Researcher: The target is a type II toxin-antitoxin system RelE/ParE family toxin from the Bacteroidota/Chlorobiota group.

Target sequence: MDESKSLVVEYTSKSLNNALEISSYLRNRFSQKEVDTFYQALSEFEKIINHYPKLYKESKRLKIRRAVLSKVLSVYYRITKNKIVIIAILDNRWDESNKIQK

Starting nanobody, numbered sequentially: QVQLQESGGGLVQAGGSLRLSCTASGRTGRIVAVGWFRQAPGKEREFVATVIWVPGITDYADSVKGRFTISRDNAKNTVYLQMNSLKPEDTAVYYCAAGLGFRRTRSEDYLYWGQGTQVTVSS

Predicted starting complex, target first:
Amino acid sequence: MDESKSLVVEYTSKSLNNALEISSYLRNRFSQKEVDTFYQALSEFEKIINHYPKLYKESKRLKIRRAVLSKVLSVYYRITKNKIVIIAILDNRWDESNKIQK
Amino acid sequence: QVQLQESGGGLVQAGGSLRLSCTASGRTGRIVAVGWFRQAPGKEREFVATVIWVPGITDYADSVKGRFTISRDNAKNTVYLQMNSLKPEDTAVYYCAAGLGFRRTRSEDYLYWGQGTQVTVSS
């Protein structure tokens, strides 16, 4: 019990930049409320994936899992040795030739 | 690994101000959130304030809102806690903490911790 298997959730530089781009878009198009909601959604995602790291199906080609957080927002992550690595956060509408999606 | 070093603690009279600093060294490129916690004698460690790498994205405990301001200087790998209108109940050891994700208001959200700096507010 004291040695719970809690995988560290970590973001790549790319995924942090993705988050910045999305929050900047939300602030400009809407308000700070939407920005706060976006970061809260990431926090809730981390909670879920920490308990259920394999919840989302893994792509066969790249060993990447796609979590659909909303109609327009997906989080892409990989499970490694002792980490959950968030590699991208994308607006589904921004990337019509998205090479990460299958 | 990440090492955190707090500074700026001390003794101050009620109504006064202090500015705490927390400087990170080591492998700092993935730090997402830096926060401040405090622990008074005989009490649980409690959340004070946190900031993520995006300016203006902060959270505060209700007991410090309007009096404390957290800010981050990424170029110096340093986070500041400006504490104004200090009260005797703010007396505690203040700890800096760093985390790798966006969950940030609980001590469990933080992987790296400083040694703490004493803040004492006299009446």

Modeller: All structures and binding changes here are computed predictions, not measurements.

Researcher: The first step is G101A/F102Y/R103A in CDR3. G101 grazes the target's V9, Y11 and E46, F102 nestles among Y11, L16, Y39 and L42, and R103 lies along S43, E46 and K47. How does affinity respond?

Modeller: Predicted affinity decreases sharply, and the binder cannot be placed reliably. An added hydroxyl in a largely nonpolar pocket, the lost arginine or a stiffer loop could each be responsible.

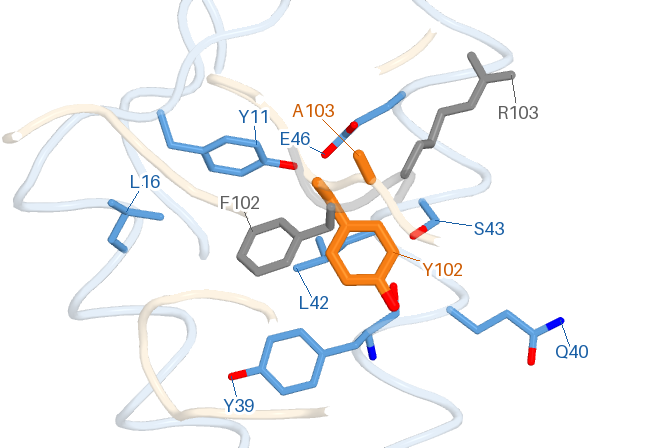
F102Y and R103A overlaid on the parent's pose near target Y11, L16, Y39 and E46, with old side chains gray, new ones orange and target residues blue. The close-ups each come from a single predicted structure, whose polar contacts are dashed; a bond that most other predictions lack is treated as absent in the text.

Researcher: Does R27Y/R30Y/L100N make a weaker binder? In CDR1, the binder's R27 has no lasting contact, while R30 forms a salt bridge with target E10 and rests on T12. L100, in CDR3, lies against E10.

Modeller: Yes, a much weaker one in the prediction. Y27 stays unengaged, Y30 only brushes target Y11 and T12, and N100 hydrogen-bonds to the Y11 backbone. That bond apparently cannot offset the losses, which include the salt bridge.

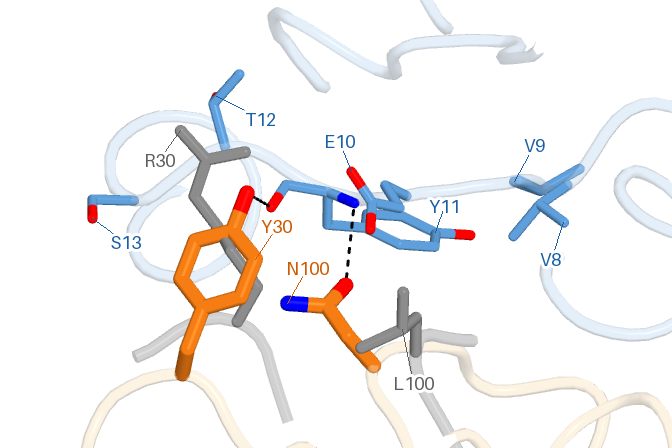
R30Y and L100N beside target E10, Y11 and T12.

Researcher: Does R30S alone, replacing that partner of target E10, outperform the parent sequence?

Modeller: No, it is predicted to underperform. Serine hardly reaches E10 and loses T12. This acidic spot on the target's strand seems to favor a long, positively charged side chain.

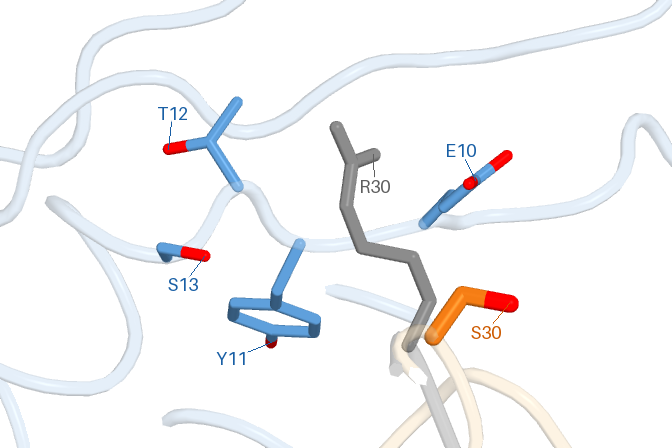
R30S with target E10, Y11, T12 and S13.

Researcher: What's the verdict on L100M/F102Y/R103M? These CDR3 residues meet, respectively, target E10, the pocket between Y11 and Y39, and the helix around E46.

Modeller: Unfavorable, with weaker predicted binding. M100 disengages, Y102 shifts to target D36 and Y39, and M103 only skims Y39. The backbone hydrogen bonds from 102 and 103 to E46 also vanish. The loop appears to lose its seat, though no single substitution can be blamed.

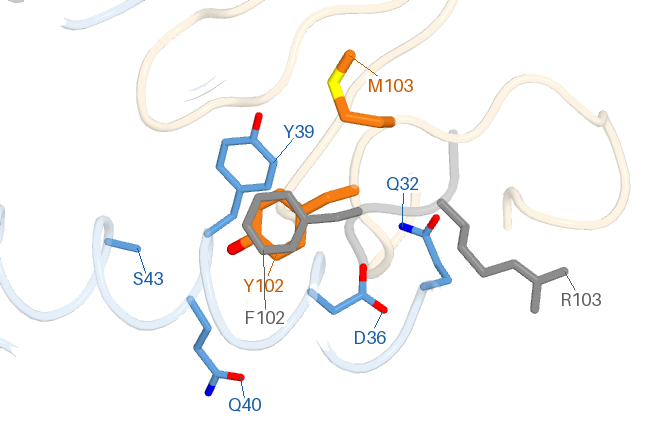
F102Y and R103M near target D36, Y39 and S43, with the old binder overlaid on the new pose.

Researcher: Is binding preserved with R27Y alone, at the CDR1 position that has no persistent partner?

Modeller: No, predicted binding is reduced. The tyrosine finds no partner either, so the contacts don't explain the loss.

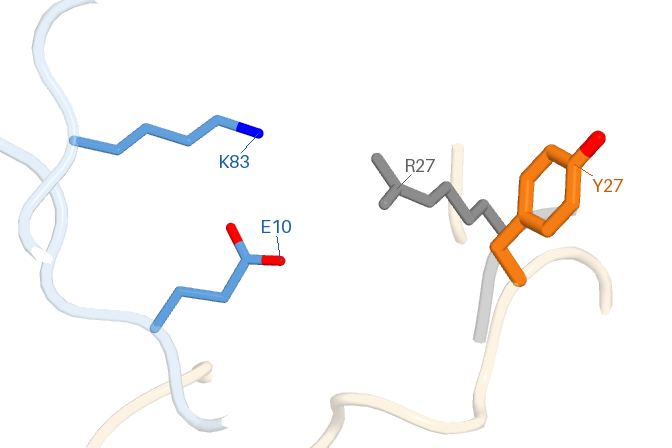
The binder's R27Y with target E10 and K83.

Researcher: Does L100I hurt binding? The leucine sits against target E10.

Modeller: No, modelled binding is essentially unchanged. Isoleucine keeps E10 and adds V8, suggesting that this strand accepts either branched hydrophobic residue. With no clear gain, the parent sequence keeps leucine.

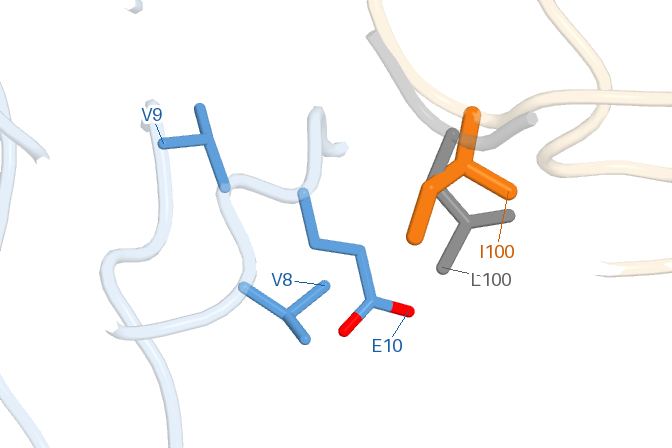
L100I beside target V8, V9 and E10.

Researcher: Evaluate V32E/F102L/R103A. V32, in CDR1, touches target L16, F102 fills the neighboring pocket, and R103 follows the helix at E46.

Modeller: Computed affinity falls steeply, with no dependable docked arrangement. Placing a charge beside a leucine while shrinking both CDR3 side chains plausibly undermines the interface, but the effects cannot be separated.

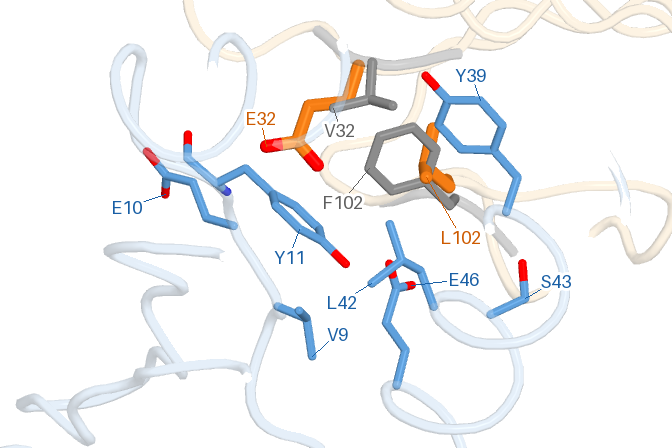
F102L and V32E overlaid on the parent's pose, with target Y11, Y39, L42 and E46.

Researcher: Would G101K/R103I weaken the binder? The glycine passes close to target V9, Y11 and E46, and the arginine spans S43, E46 and K47.

Modeller: Yes, greatly, by prediction, and the binder's position becomes uncertain. Lysine may not fit where glycine does, and isoleucine lacks arginine's reach and its charge near the acidic E46.

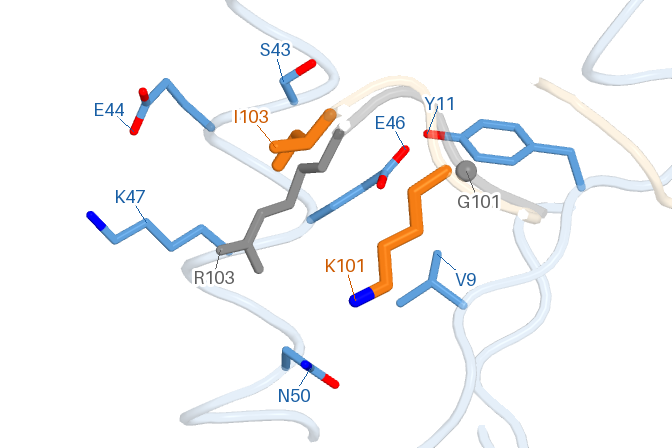
R103I and G101K overlaid on the parent's pose, with target V9, Y11, E46 and K47.

Researcher: Does G29S/I52L/V54L outperform the parent sequence? G29 in CDR1 has no regular contact, while in CDR2, I52 leans on target Y39 and V54 on L20.

Modeller: It does in the prediction, and becomes the new parent sequence. S29 lightly touches target L16, L52 keeps Y39, and L54 grazes L20 and Y39. Leucines may suit this hydrophobic helical surface, but such modest contact changes don't reveal which substitution helps.

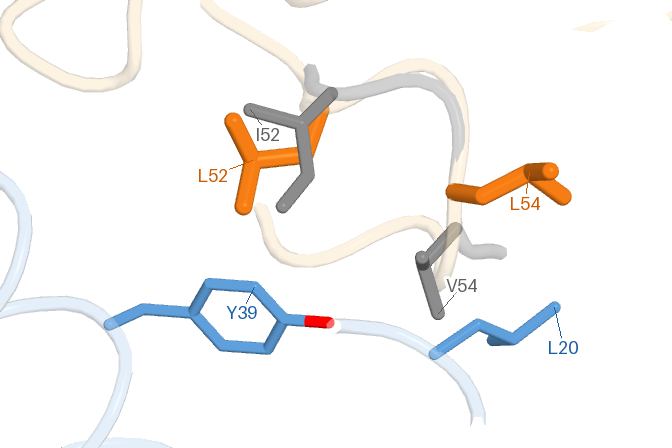
V54L and I52L with target L20 and Y39.

Researcher: What's the verdict on L54M/P55L/F102V? L54 skims target L20 and Y39, and its CDR2 neighbor P55 rests on Y39. F102 occupies its pocket, with backbone hydrogen bonds to S43 and E46.

Modeller: Strongly unfavorable for predicted binding. L55 reaches target L20, S23 and Y39, but M54 disengages. V102 stays in the pocket yet loses L16 and the bond to S43. Valine may be too small to fill that space, although it isn't tested alone.

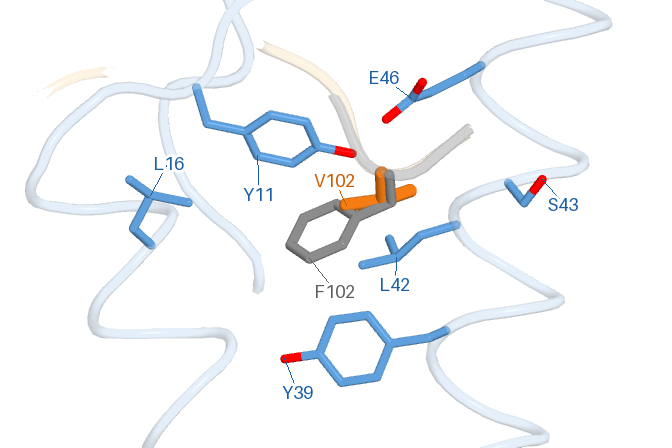
F102V among target Y11, L16, Y39, L42 and E46.

Researcher: Is binding preserved with R104H? This CDR3 arginine only brushes target S43.

Modeller: No, predicted binding is greatly reduced. H104 presses against target Y39 and hydrogen-bonds to it, but P55 loses Y39 and F102 loses its backbone bond to S43. The new contact seems to come at the expense of existing ones.

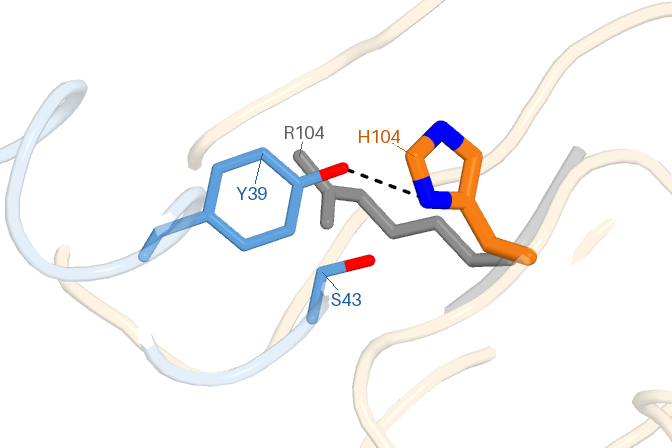
R104H with target Y39 and S43.

Researcher: Does R30S/P55L hurt binding? R30 pairs with target E10, and P55 sits on Y39.

Modeller: Yes, predicted binding suffers badly, and no trustworthy pose emerges. R30S was already unfavorable alone, so losing the salt bridge probably contributes. The leucine's share is unclear.

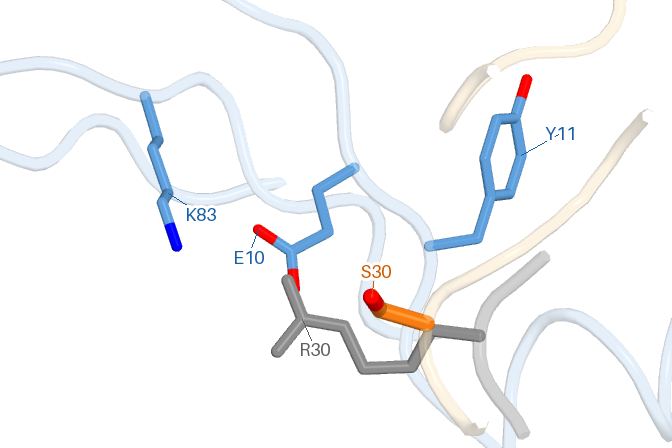
R30S with target E10, Y11 and K83.

Researcher: Evaluate L52F/P55V/F102S. All three original residues touch target Y39, and F102 also meets Y11, L16 and L42.

Modeller: Predicted affinity drops sharply, and the complex has no well-defined arrangement. Serine would leave the hydrophobic pocket largely empty, and the CDR2 substitutions might also disturb the fit around Y39.

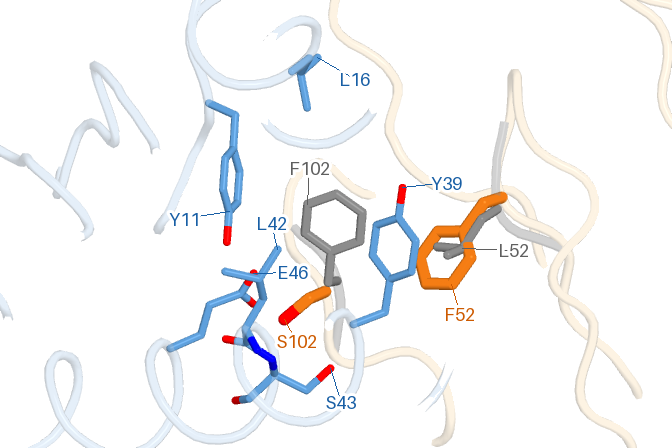
F102S and L52F overlaid on the parent's pose, with target Y11, L16, Y39 and L42.

Researcher: Does P55E/G99S give a weaker binder? P55 contacts target Y39, while G99 in CDR3 makes no sustained contact.

Modeller: Not weaker; it is predicted to be stronger, and both substitutions enter the parent sequence. E55 lies against target L20 and Y39, hydrogen-bonds to S23 and Y39, and forms a salt bridge with the target's R27. L54 also gains L16, while S99 stays unengaged. Glutamate plausibly suits this border between nonpolar and polar surface, though an indirect effect of S99 remains possible.

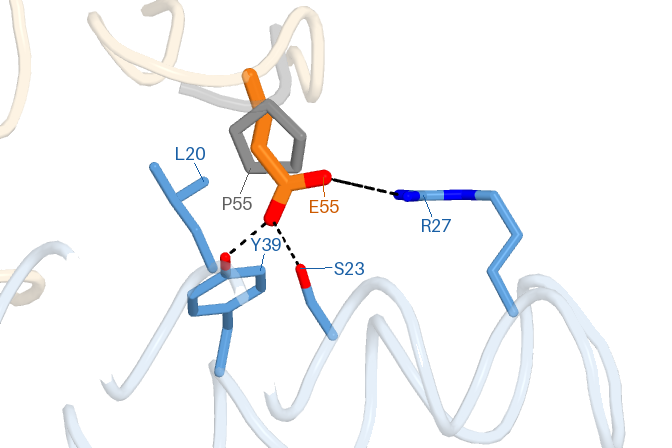
P55E with target L20, S23, R27 and Y39.

Researcher: Does I57G/L100Y outperform this parent sequence? I57 in CDR2 lies against target Y39, and L100 against E10.

Modeller: No, it underperforms in the prediction. Y100 keeps E10, but G57 loses Y39. Uncovering part of that aromatic ring is a likely cost, though the bulkier residue at 100 could matter too.

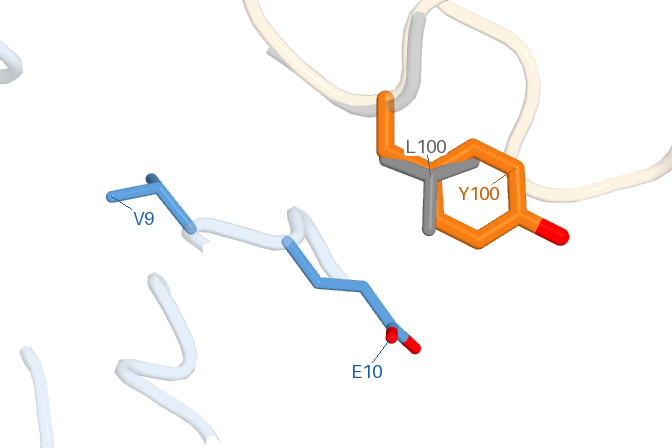
L100Y beside target V9 and E10.

Researcher: What's the verdict on V32A? This CDR1 valine rests on target L16.

Modeller: Favorable: predicted binding improves, and the parent sequence takes the alanine. A32 only grazes L16, and E55 loses its hydrogen bond to Y39. However, S29 now hydrogen-bonds to target S13 through side chain and backbone, and R30 bonds to the Y11 backbone. The smaller residue probably lets CDR1 settle closer.

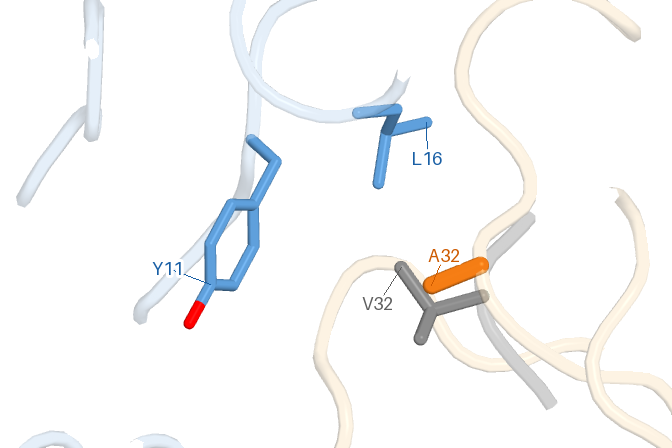
V32A with target Y11 and L16.

Researcher: Is binding preserved with L52P/L100Q? L52 touches target Y39, while L100 lies on E10 and shares a backbone hydrogen bond with Y11.

Modeller: No, predicted binding is far lower, and the binder finds no reliable position. Proline may distort CDR2, and glutamine gives up hydrophobic character beside the target's strand. Either could be responsible.

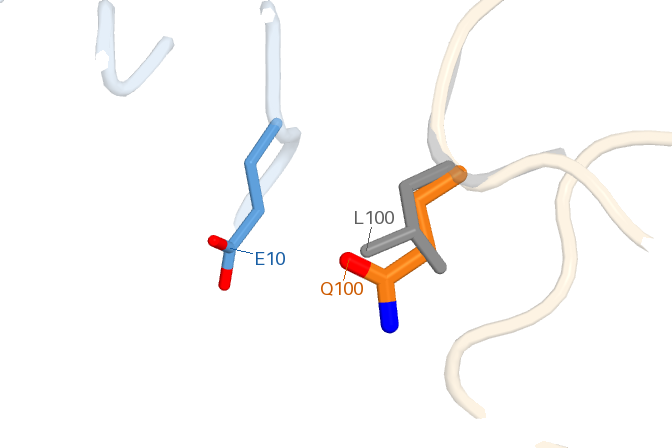
L100Q beside target E10.

Researcher: Which design comes out best overall?

Modeller: The one carrying G29S/V32A/I52L/V54L/P55E/G99S. It is predicted to bind far better than the start, with a confidently modelled interface.

Its sequence is: QVQLQESGGGLVQAGGSLRLSCTASGRTSRIAAVGWFRQAPGKEREFVATVLWLEGITDYADSVKGRFTISRDNAKNTVYLQMNSLKPEDTAVYYCAASLGFRRTRSEDYLYWGQGTQVTVSS

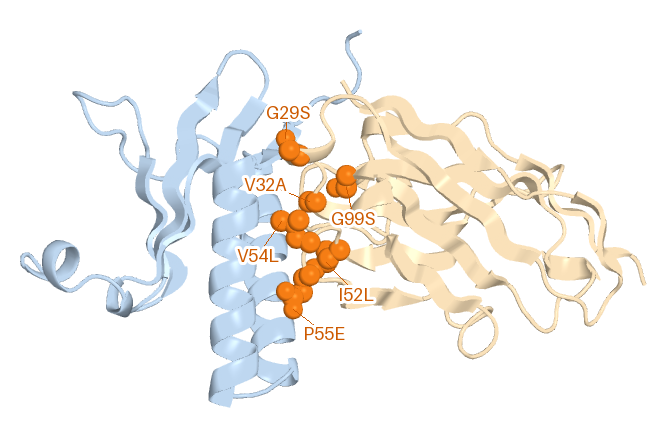
The whole final complex, with the target pale blue, the binder pale orange and side chains that differ from the start as orange spheres.

Researcher: What does this target want from a binder?

Modeller: The predictions favor a hydrophobic center with polar partners around it. In CDR3, F102 sits among target Y11, L16, A19, Y39 and L42, with its backbone bonded to S43 and E46, and R103 runs along S43, E46 and K47. Every variant altering either fares worse, though always alongside other substitutions. Leucine or isoleucine at 100 suits the strand at E10, and L111 covers target V8.

In CDR2, they favor aliphatic residues at 52, 54 and 57 over target L16, L20 and Y39, with glutamate at 55 reaching S23 and the target's R27. In CDR1, they favor arginine at 30 for E10, serine at 29 for S13, and a small alanine at 32.

They argue against removing the salt bridge to E10, putting tyrosine at the binder's 27 or histidine at 104, and, less certainly, enlarging G101 or stripping the side chain from 57. A new contact is no guarantee of better predicted binding, especially when it displaces existing ones.